Interviewer: The target is a gpW family head-tail joining protein from Rhodopseudomonas, and the binder is a 92-residue minibinder. Here are both starting sequences.
Target: MANLIVINGVSVDLDEPCAVVAALKRAEMEITLGGGVIAARFEDHEVSWTAANLSRLQDMIADYERKCAAAQGLRTRYAKRLRFVR
Starting design: SNAFDLDYNSPKAIKAFFQGIYDRRGEEALLSAIYVMARFKDDEEVFENLMKAFLEIVGIDPANFDITEDEMEAYYDGKASKFVNSILRKVQ

Computed backbone of the complex, before any changes:
Amino acid sequence: MANLIVINGVSVDLDEPCAVVAALKRAEMEITLGGGVIAARFEDHEVSWTAANLSRLQDMIADYERKCAAAQGLRTRYAKRLRFVR
Amino acid sequence: SNAFDLDYNSPKAIKAFFQGIYDRRGEEALLSAIYVMARFKDDEEVFENLMKAFLEIVGIDPANFDITEDEMEAYYDGKASKFVNSILRKVQ
Repeated sequence: MANLIVINGVSVDLDEPCAVVAALKRAEMEITLGGGVIAARFEDHEVSWTAANLSRLQDMIADYERKCAAAQGLRTRYAKRLRFVR
Repeated sequence: SNAFDLDYNSPKAIKAFFQGIYDRRGEEALLSAIYVMARFKDDEEVFENLMKAFLEIVGIDPANFDITEDEMEAYYDGKASKFVNSILRKVQ
């Protein structure tokens, strides 16, 4: 039925990967700017993130970004060298 | 102040906010915060504005700095450590 995860107190449907990305990115920014601990809970399982293991959150974000893009039928962005103009 | 409400089309506003991060926590923390915010906003112009601000804060003329295709791929793929460490090596 519902496939819900609670991220930092916000309930999100795991089958809606774009919503998951938005919630995870907000958590990432809160940890990056303010530190502390952010928790996510799925059923009886809980995971938490701090600055010390932020890379695990970042990996999860990247995974869900791919799922979000696939759900929308979007292509991977073209990577191009970036030069700044005077 | 609140990074979520910052005007990311204003170089002055960006620099004012992120200068504080640099002053308190140094260039790695600054670039990490810039990376995270750029990915959150998911807007190429915002990314360019944030990276320009980073370079100016650390004392590099943006016109003399390139972000390679490999670094941009790391950025779009969400490979934070690869992107941040590659950029930091180039600004030392």
How does the starting design sit?

Designer: Its second helix lies on a helical patch of the target. There, binder Val36 and Met37 pack near target Glu28, Met29 and Thr32, Phe40 covers Lys25 and Arg26, and Arg39 forms a salt bridge with Glu65. The third helix, the loop after it and the fourth helix follow the target's C-terminal tail, where Leu82 and Phe84 offer greasy contacts among several arginines. Structures and outcomes alike come from calculation, with interface scores standing in for experiment, so real binding remains unknown.

Interviewer: The first design carries L55K+Y76A, on helices 3 and 4. What happens?

Designer: The pair is predicted to be harmful, so the starting design stays the baseline. Leu55 packs on target Phe84, and Tyr76 on Arg77 and Ala79. With both changed, the model no longer settles on a definite binding mode. A charged lysine probably suits the greasy spot beside Phe84 poorly, but the two mutations can't be separated.

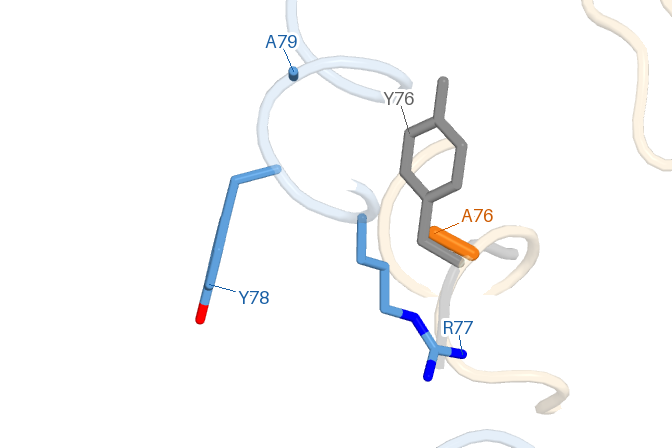
Y76A beside target Arg77, Tyr78 and Ala79, with the old side chain gray, the new one orange and the target's residues blue. Dashes in these pictures mark polar contacts in a single prediction; the discussion ignores those that don't recur across predictions.

Interviewer: Next is F4W+D61P, both in loops.

Designer: This pair is predicted to be harmless, with no real change, and the baseline stays. Trp4 keeps Phe4's packing on target Arg26 and Met29, plausibly because both side chains are large and aromatic. Pro61 loses Asp61's salt bridge with Arg86, and binder Asp66 loses one with Arg83. Small opposing effects could be hidden in the total.

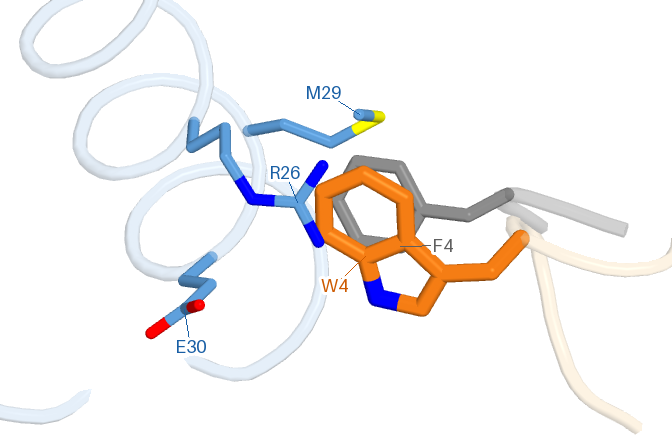
F4W beside target Arg26, Met29 and Glu30.

Interviewer: And V36I+F47Y, on helices 2 and 3?

Designer: The calculation strongly disfavors it, and the baseline is unchanged. Val36 sits against target Glu28, Met29 and Thr32, while Phe47 packs on Leu82. The double mutant has no dependable predicted pose. One possibility is that isoleucine's extra bulk, or tyrosine's added polar group, fits poorly, but nothing here says which matters.

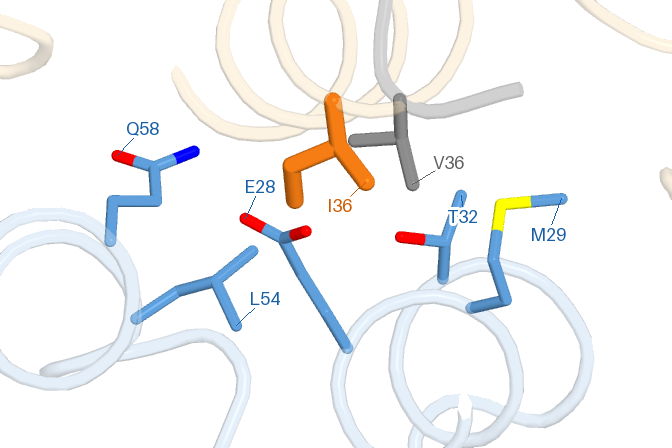
V36I beside target Glu28, Met29, Thr32, Leu54 and Gln58.

Interviewer: R39Q stands alone, in the middle of helix 2.

Designer: It is predicted to be very harmful, so the baseline holds. Arg39 makes a salt bridge with target Glu65, and its backbone hydrogen-bonds to Lys25. With glutamine, the predicted complex loses its definition. Glutamine is polar but uncharged, so the loss of charge pairing with Glu65 is the likely reason.

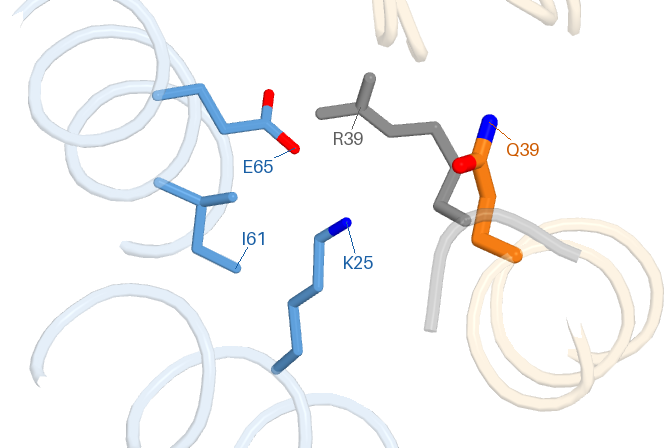
R39Q beside target Lys25, Ile61 and Glu65.

Interviewer: What about A33L+L55A, which enlarges one side chain and trims another?

Designer: The calculation disfavors this pair by a wide margin, and the baseline remains. Ala33, on helix 2, only grazes target Met29, Thr32 and Leu33, whereas Leu55 packs on Phe84. No reliable arrangement survives. Alanine leaves little to cover Phe84, which may contribute, though leucine at 33 could be at fault too.

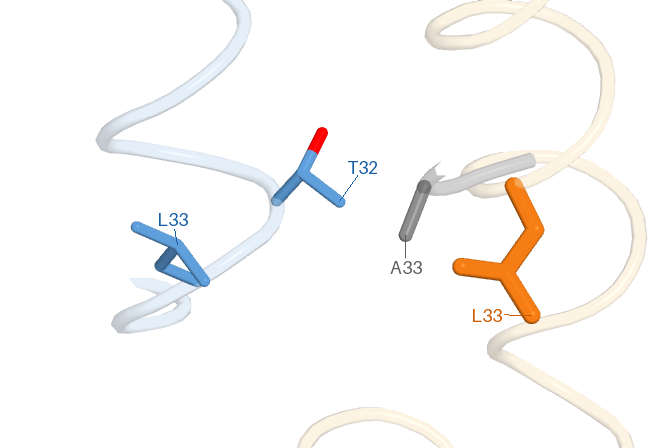
A33L beside target Thr32 and Leu33.

Interviewer: Then F4Y+F47G.

Designer: Predicted to be very harmful; the baseline does not move. Phe4 packs on target Arg26 and Met29, and Phe47 on Leu82. Both contacts become uncertain along with the whole pose. Glycine has no side chain to cover Leu82, a plausible cause, but the effect of F4Y is not isolated.

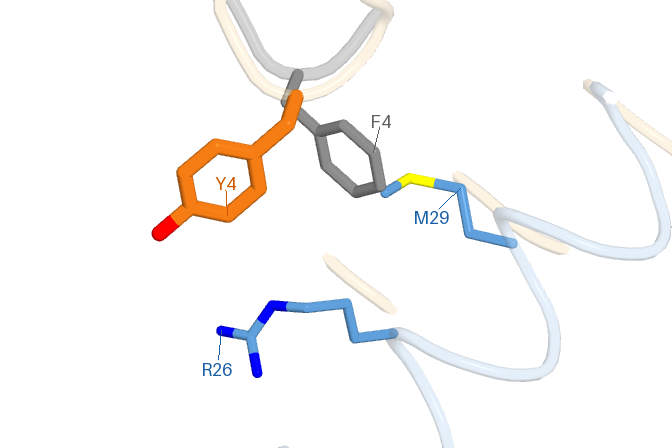
F4Y beside target Arg26 and Met29.

Interviewer: Y35D changes a helix 2 residue at the edge of the contact area. Does it matter?

Designer: Yes, it is predicted to be harmful, and the baseline stays. Tyr35 makes only light contact with target Glu28 and Gln58, yet with aspartate the binding mode becomes unclear. Placing a negative charge near Glu28 may be unfavorable.

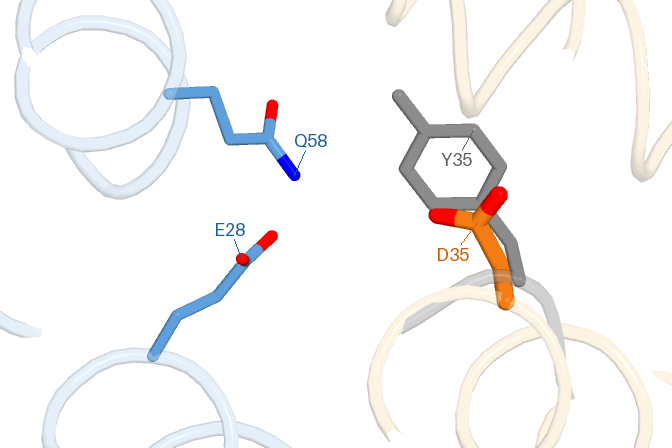
Y35D beside target Glu28 and Gln58.

Interviewer: A33V returns to position 33, this time alone.

Designer: The calculation favors it by a large margin, and A33V becomes the new baseline. Ala33 merely grazes target Met29, Thr32 and Leu33; Val33 packs firmly on Thr32 and Leu33. The likely gain is a little more greasy surface where alanine falls short.

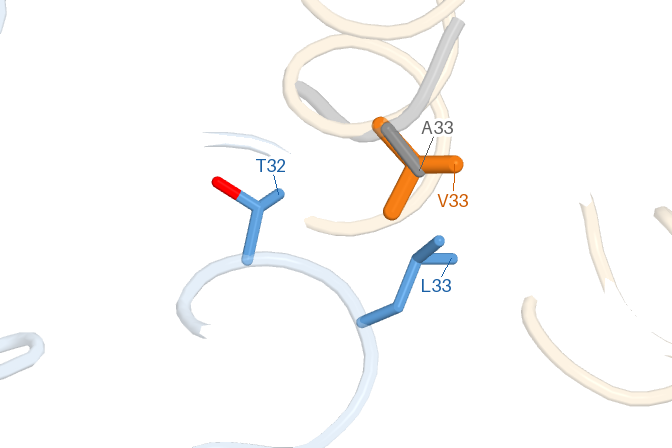
A33V beside target Thr32 and Leu33.

Interviewer: On that baseline, what does Y35F+D70E do?

Designer: It is predicted to be harmful, so A33V remains the baseline. Phe35 still lightly touches target Glu28 and Gln58, and residue 70, on helix 4, has no steady contact in either version. The binder shifts, however: Phe4 leaves Met29 and Glu30 for Ile7, Val33 loses Thr32, and Ala3 gains contact with Glu30. The direct contacts of the mutated residues don't explain the result.

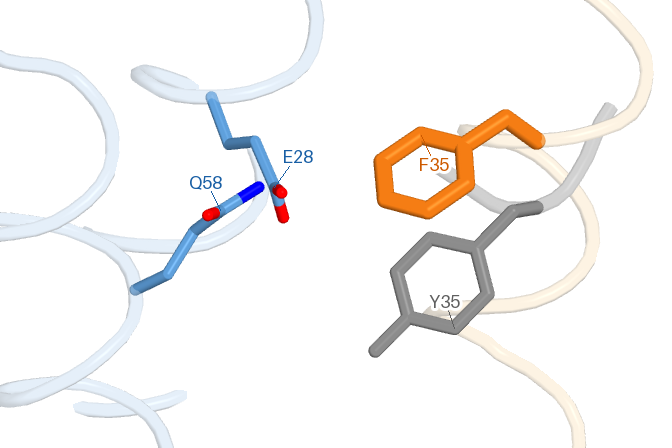
Y35F beside target Glu28 and Gln58.

Interviewer: K52I swaps a charged helix 3 residue for a greasy one.

Designer: That is disfavored by the calculation, and the baseline stands. Lys52 packs on target Phe84, but Ile52 finds no steady partner, perhaps because its side chain is shorter. Farther away, Phe4 again trades Met29 and Glu30 for Ile7, and Val33 loses Thr32. Why those distant contacts change is not clear.

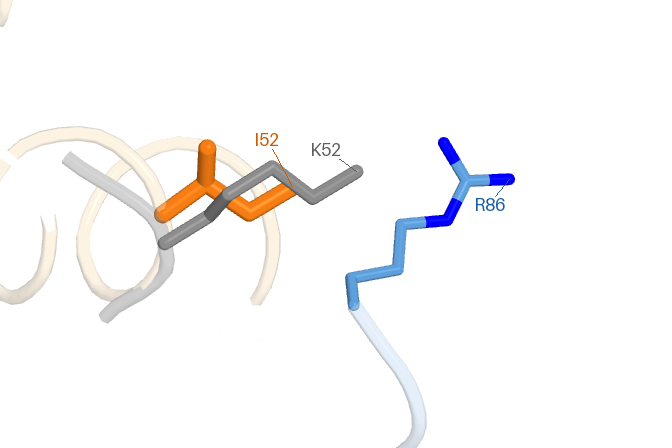
K52I near target Arg86, with the old binder laid onto the new pose.

Interviewer: V33S+K52W gives position 52 a large aromatic ring instead.

Designer: The pair is predicted to be very harmful, leaving the baseline as it was. Trp52 does pack on target Arg83 and Phe84, so contact there isn't enough. Ser33 keeps Leu33 but loses Thr32, the pose shifts, and both Phe4 and Met37 come away from Met29. Serine is smaller and more polar than valine, which may hurt, though the pair hides each share.

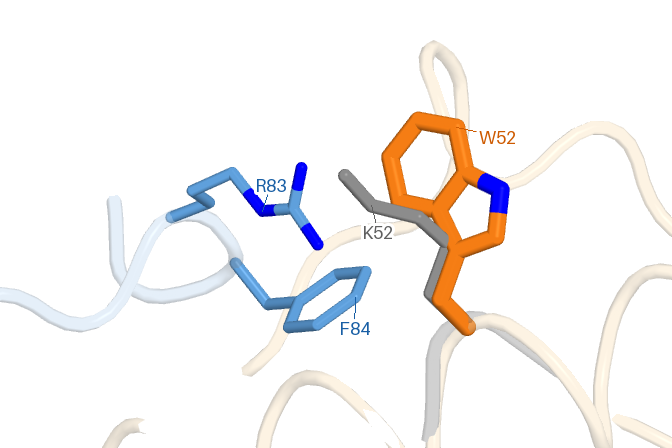
K52W beside target Arg83 and Phe84, with the old binder laid onto the new pose.

Interviewer: F40A removes an aromatic ring from helix 2.

Designer: Its predicted effect is very harmful, and the baseline is kept. Phe40 packs on target Lys25, Arg26 and Met29; Ala40 only brushes Lys25 and Met29. The lost ring, with its broad greasy surface, is the probable reason.

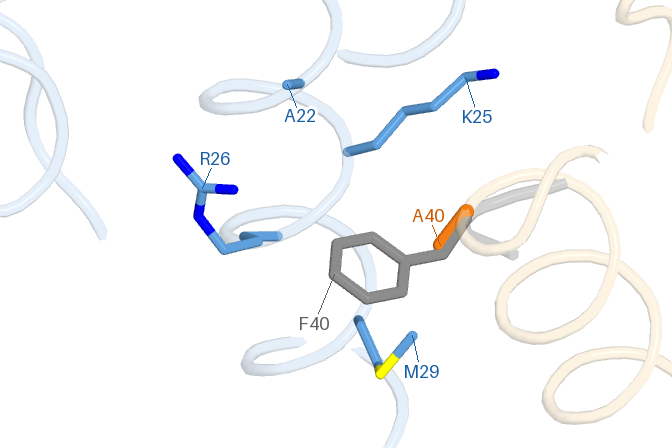
F40A beside target Ala22, Lys25, Arg26 and Met29.

Interviewer: How does I21L+Y35T fare, across helices 1 and 2?

Designer: Poorly: the calculation strongly disfavors it, with no change of baseline. Leu21 packs on target Leu33, which Ile21 only grazes, but Thr35 loses Tyr35's light contacts. The pose also shifts. Phe4 leaves Met29 and Glu30, and Arg25's side chain loses its hydrogen bond to the backbone of Thr32. One better contact evidently doesn't offset the rest, and neither mutation can be singled out.

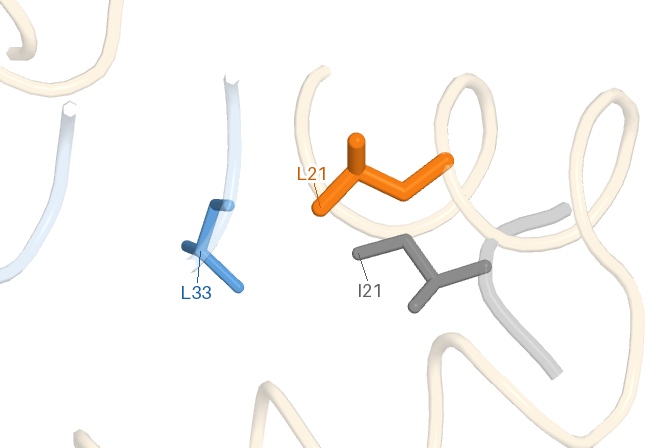
I21L beside target Leu33.

Interviewer: L55V is a small trim from one greasy residue to another.

Designer: Even so, it is predicted to be very harmful, and the baseline holds. Leu55 packs on target Phe84; with valine, the model offers no trustworthy pose. Valine is shorter, so it may not fill the space against that ring.

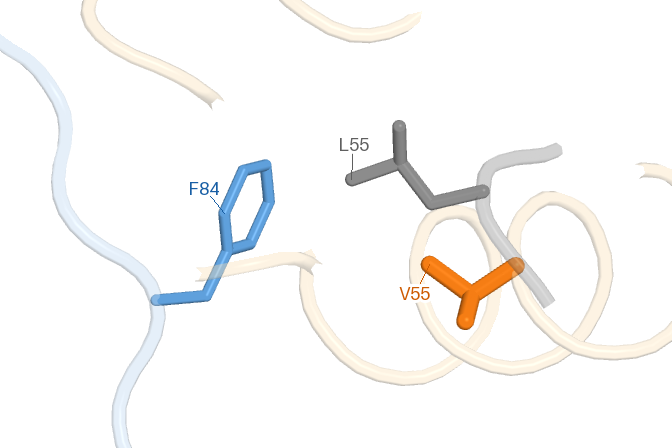
L55V beside target Phe84, with the variant laid onto the earlier design's pose.

Interviewer: R39N tests the helix 2 arginine again.

Designer: The mutation is strongly disfavored by the calculation, so the baseline stays put. Asn39 keeps the backbone hydrogen bond to target Lys25 but loses the salt bridge with Glu65. Arg39 also sits near the like charge of Lys25, yet removing that tension brings no predicted benefit. The missing charge pair is the likelier explanation.

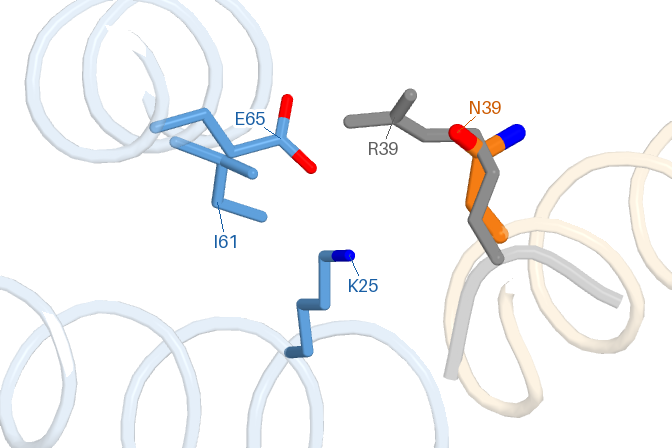
R39N beside target Lys25, Ile61 and Glu65.

Interviewer: And A3V+R39D, which reverses the charge?

Designer: Predicted to be very harmful, with the baseline unchanged. Ala3, in the opening loop, only grazes target Met29 and Leu33. With both mutations the pose is no longer well defined. Aspartate would bring a negative charge toward Glu65, a likely problem, although A3V may also contribute.

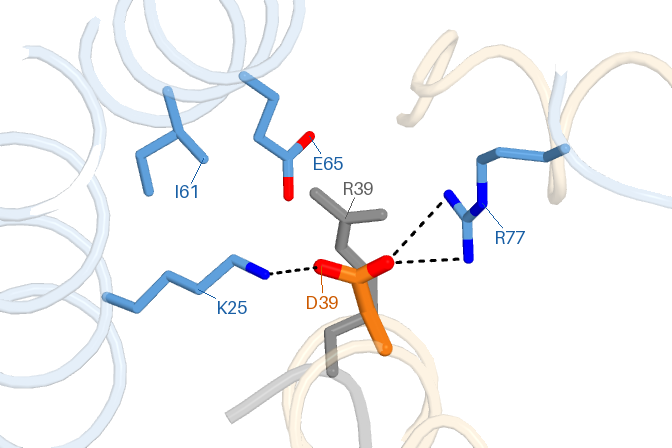
R39D beside target Lys25, Ile61, Glu65 and Arg77.

Interviewer: E48R+E69D alters two acidic residues facing the tail.

Designer: Together they are predicted to be helpful, and this design becomes the new baseline, retaining A33V. Arg48 still packs on target Leu82, and its side chain adds a hydrogen bond to the backbone of Arg83. Asp69 keeps Lys80 but gives up Arg81, and binder Asp66 loses its salt bridge with Arg83. The new hydrogen bond may outweigh those losses, but the pair doesn't divide the credit.

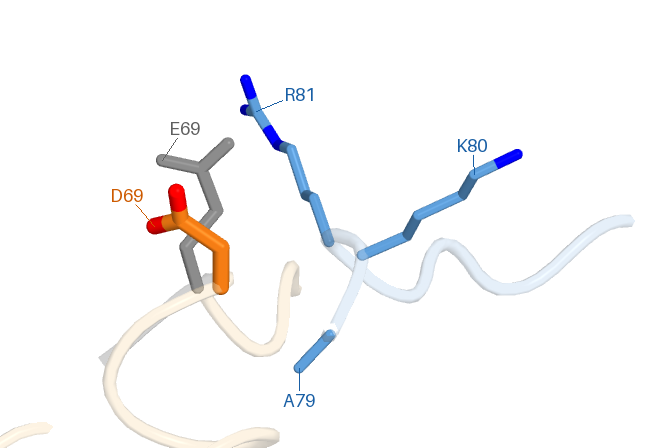
E69D beside target Ala79, Lys80 and Arg81.

Interviewer: On this baseline, what about V33A+Y35F?

Designer: It is predicted to be very harmful, and the baseline remains. Ala33 keeps target Leu33 but loses Thr32, as expected of a smaller side chain, while Phe35 loses its light contacts. The pose shifts too: Phe4 leaves Met29 and Glu30, and Ala3 moves from Leu33 to those two residues. The shares of the two mutations are unresolved.

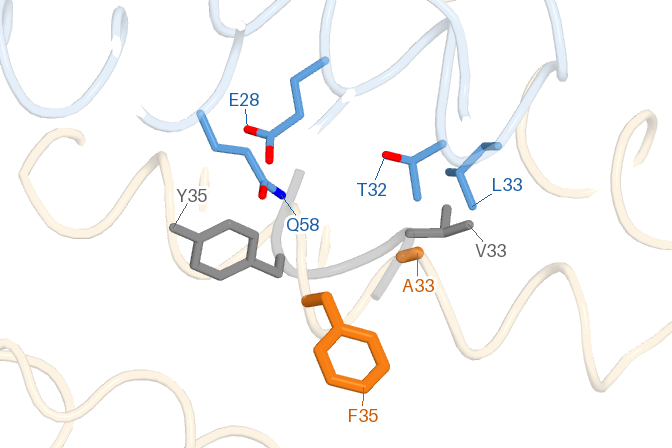
V33A+Y35F beside target Glu28, Thr32, Leu33 and Gln58.

Interviewer: Y35F alone should be informative.

Designer: By itself it is predicted to be very harmful, so the baseline stands. Phe35 still lightly touches target Glu28 and Gln58, but the same shift of Ala3 and Phe4 appears. Only the tyrosine's hydroxyl is gone, so that polar group seems to matter; the listed contacts don't show how.

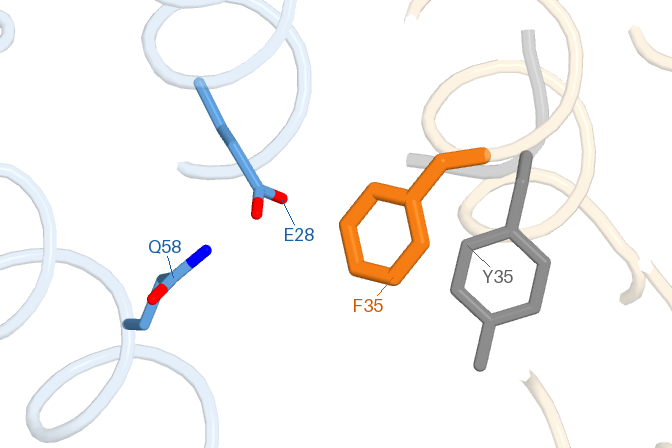
Y35F beside target Glu28 and Gln58, with the old binder laid onto the new pose.

Interviewer: Which design is the overall best?

Designer: The one carrying A33V+E48R+E69D, which is predicted to be far better than the starting design.
Final design: SNAFDLDYNSPKAIKAFFQGIYDRRGEEALLSVIYVMARFKDDEEVFRNLMKAFLEIVGIDPANFDITDDEMEAYYDGKASKFVNSILRKVQ

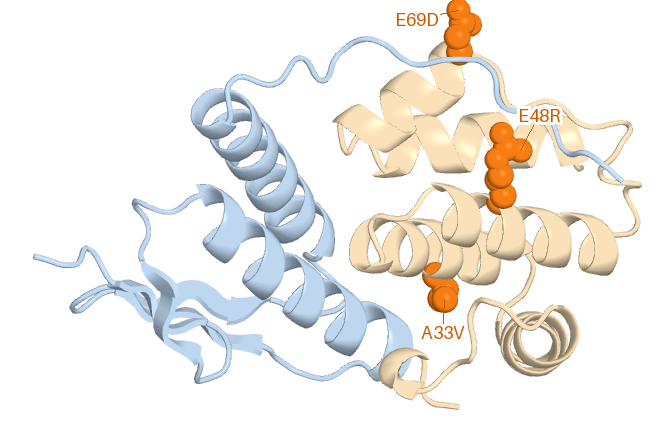
The whole final complex, with the target pale blue, the binder pale orange and the side chains that differ from the start shown as orange spheres.

Interviewer: So what does this target want from a binder?

Designer: The predictions favor a greasy, well-fitted helix against target Lys25 to Leu33, anchored by a positive charge. At binder position 39, keep arginine for Glu65: glutamine and asparagine each fail alone, and aspartate fails in a pair. Position 40 wants a large aromatic side chain, and position 33 a valine. Alanine is weaker there, while leucine and serine appear only in losing pairs.

Along the tail, position 55 wants leucine against Phe84, since even valine is disfavored. Lysine at 52 beats isoleucine; tryptophan is tested only alongside V33S. Phe47 covers Leu82, and both pairs that replace it do badly, though neither isolates it. Arginine at 48 with aspartate at 69 is favored as a pair.

Keep Tyr35 despite its light contacts, because phenylalanine and aspartate each do harm alone. Position 4 seems to accept tryptophan, at least beside D61P. Above all, avoid trimming greasy side chains that cover Met29 or Phe84, or removing the charge that meets Glu65.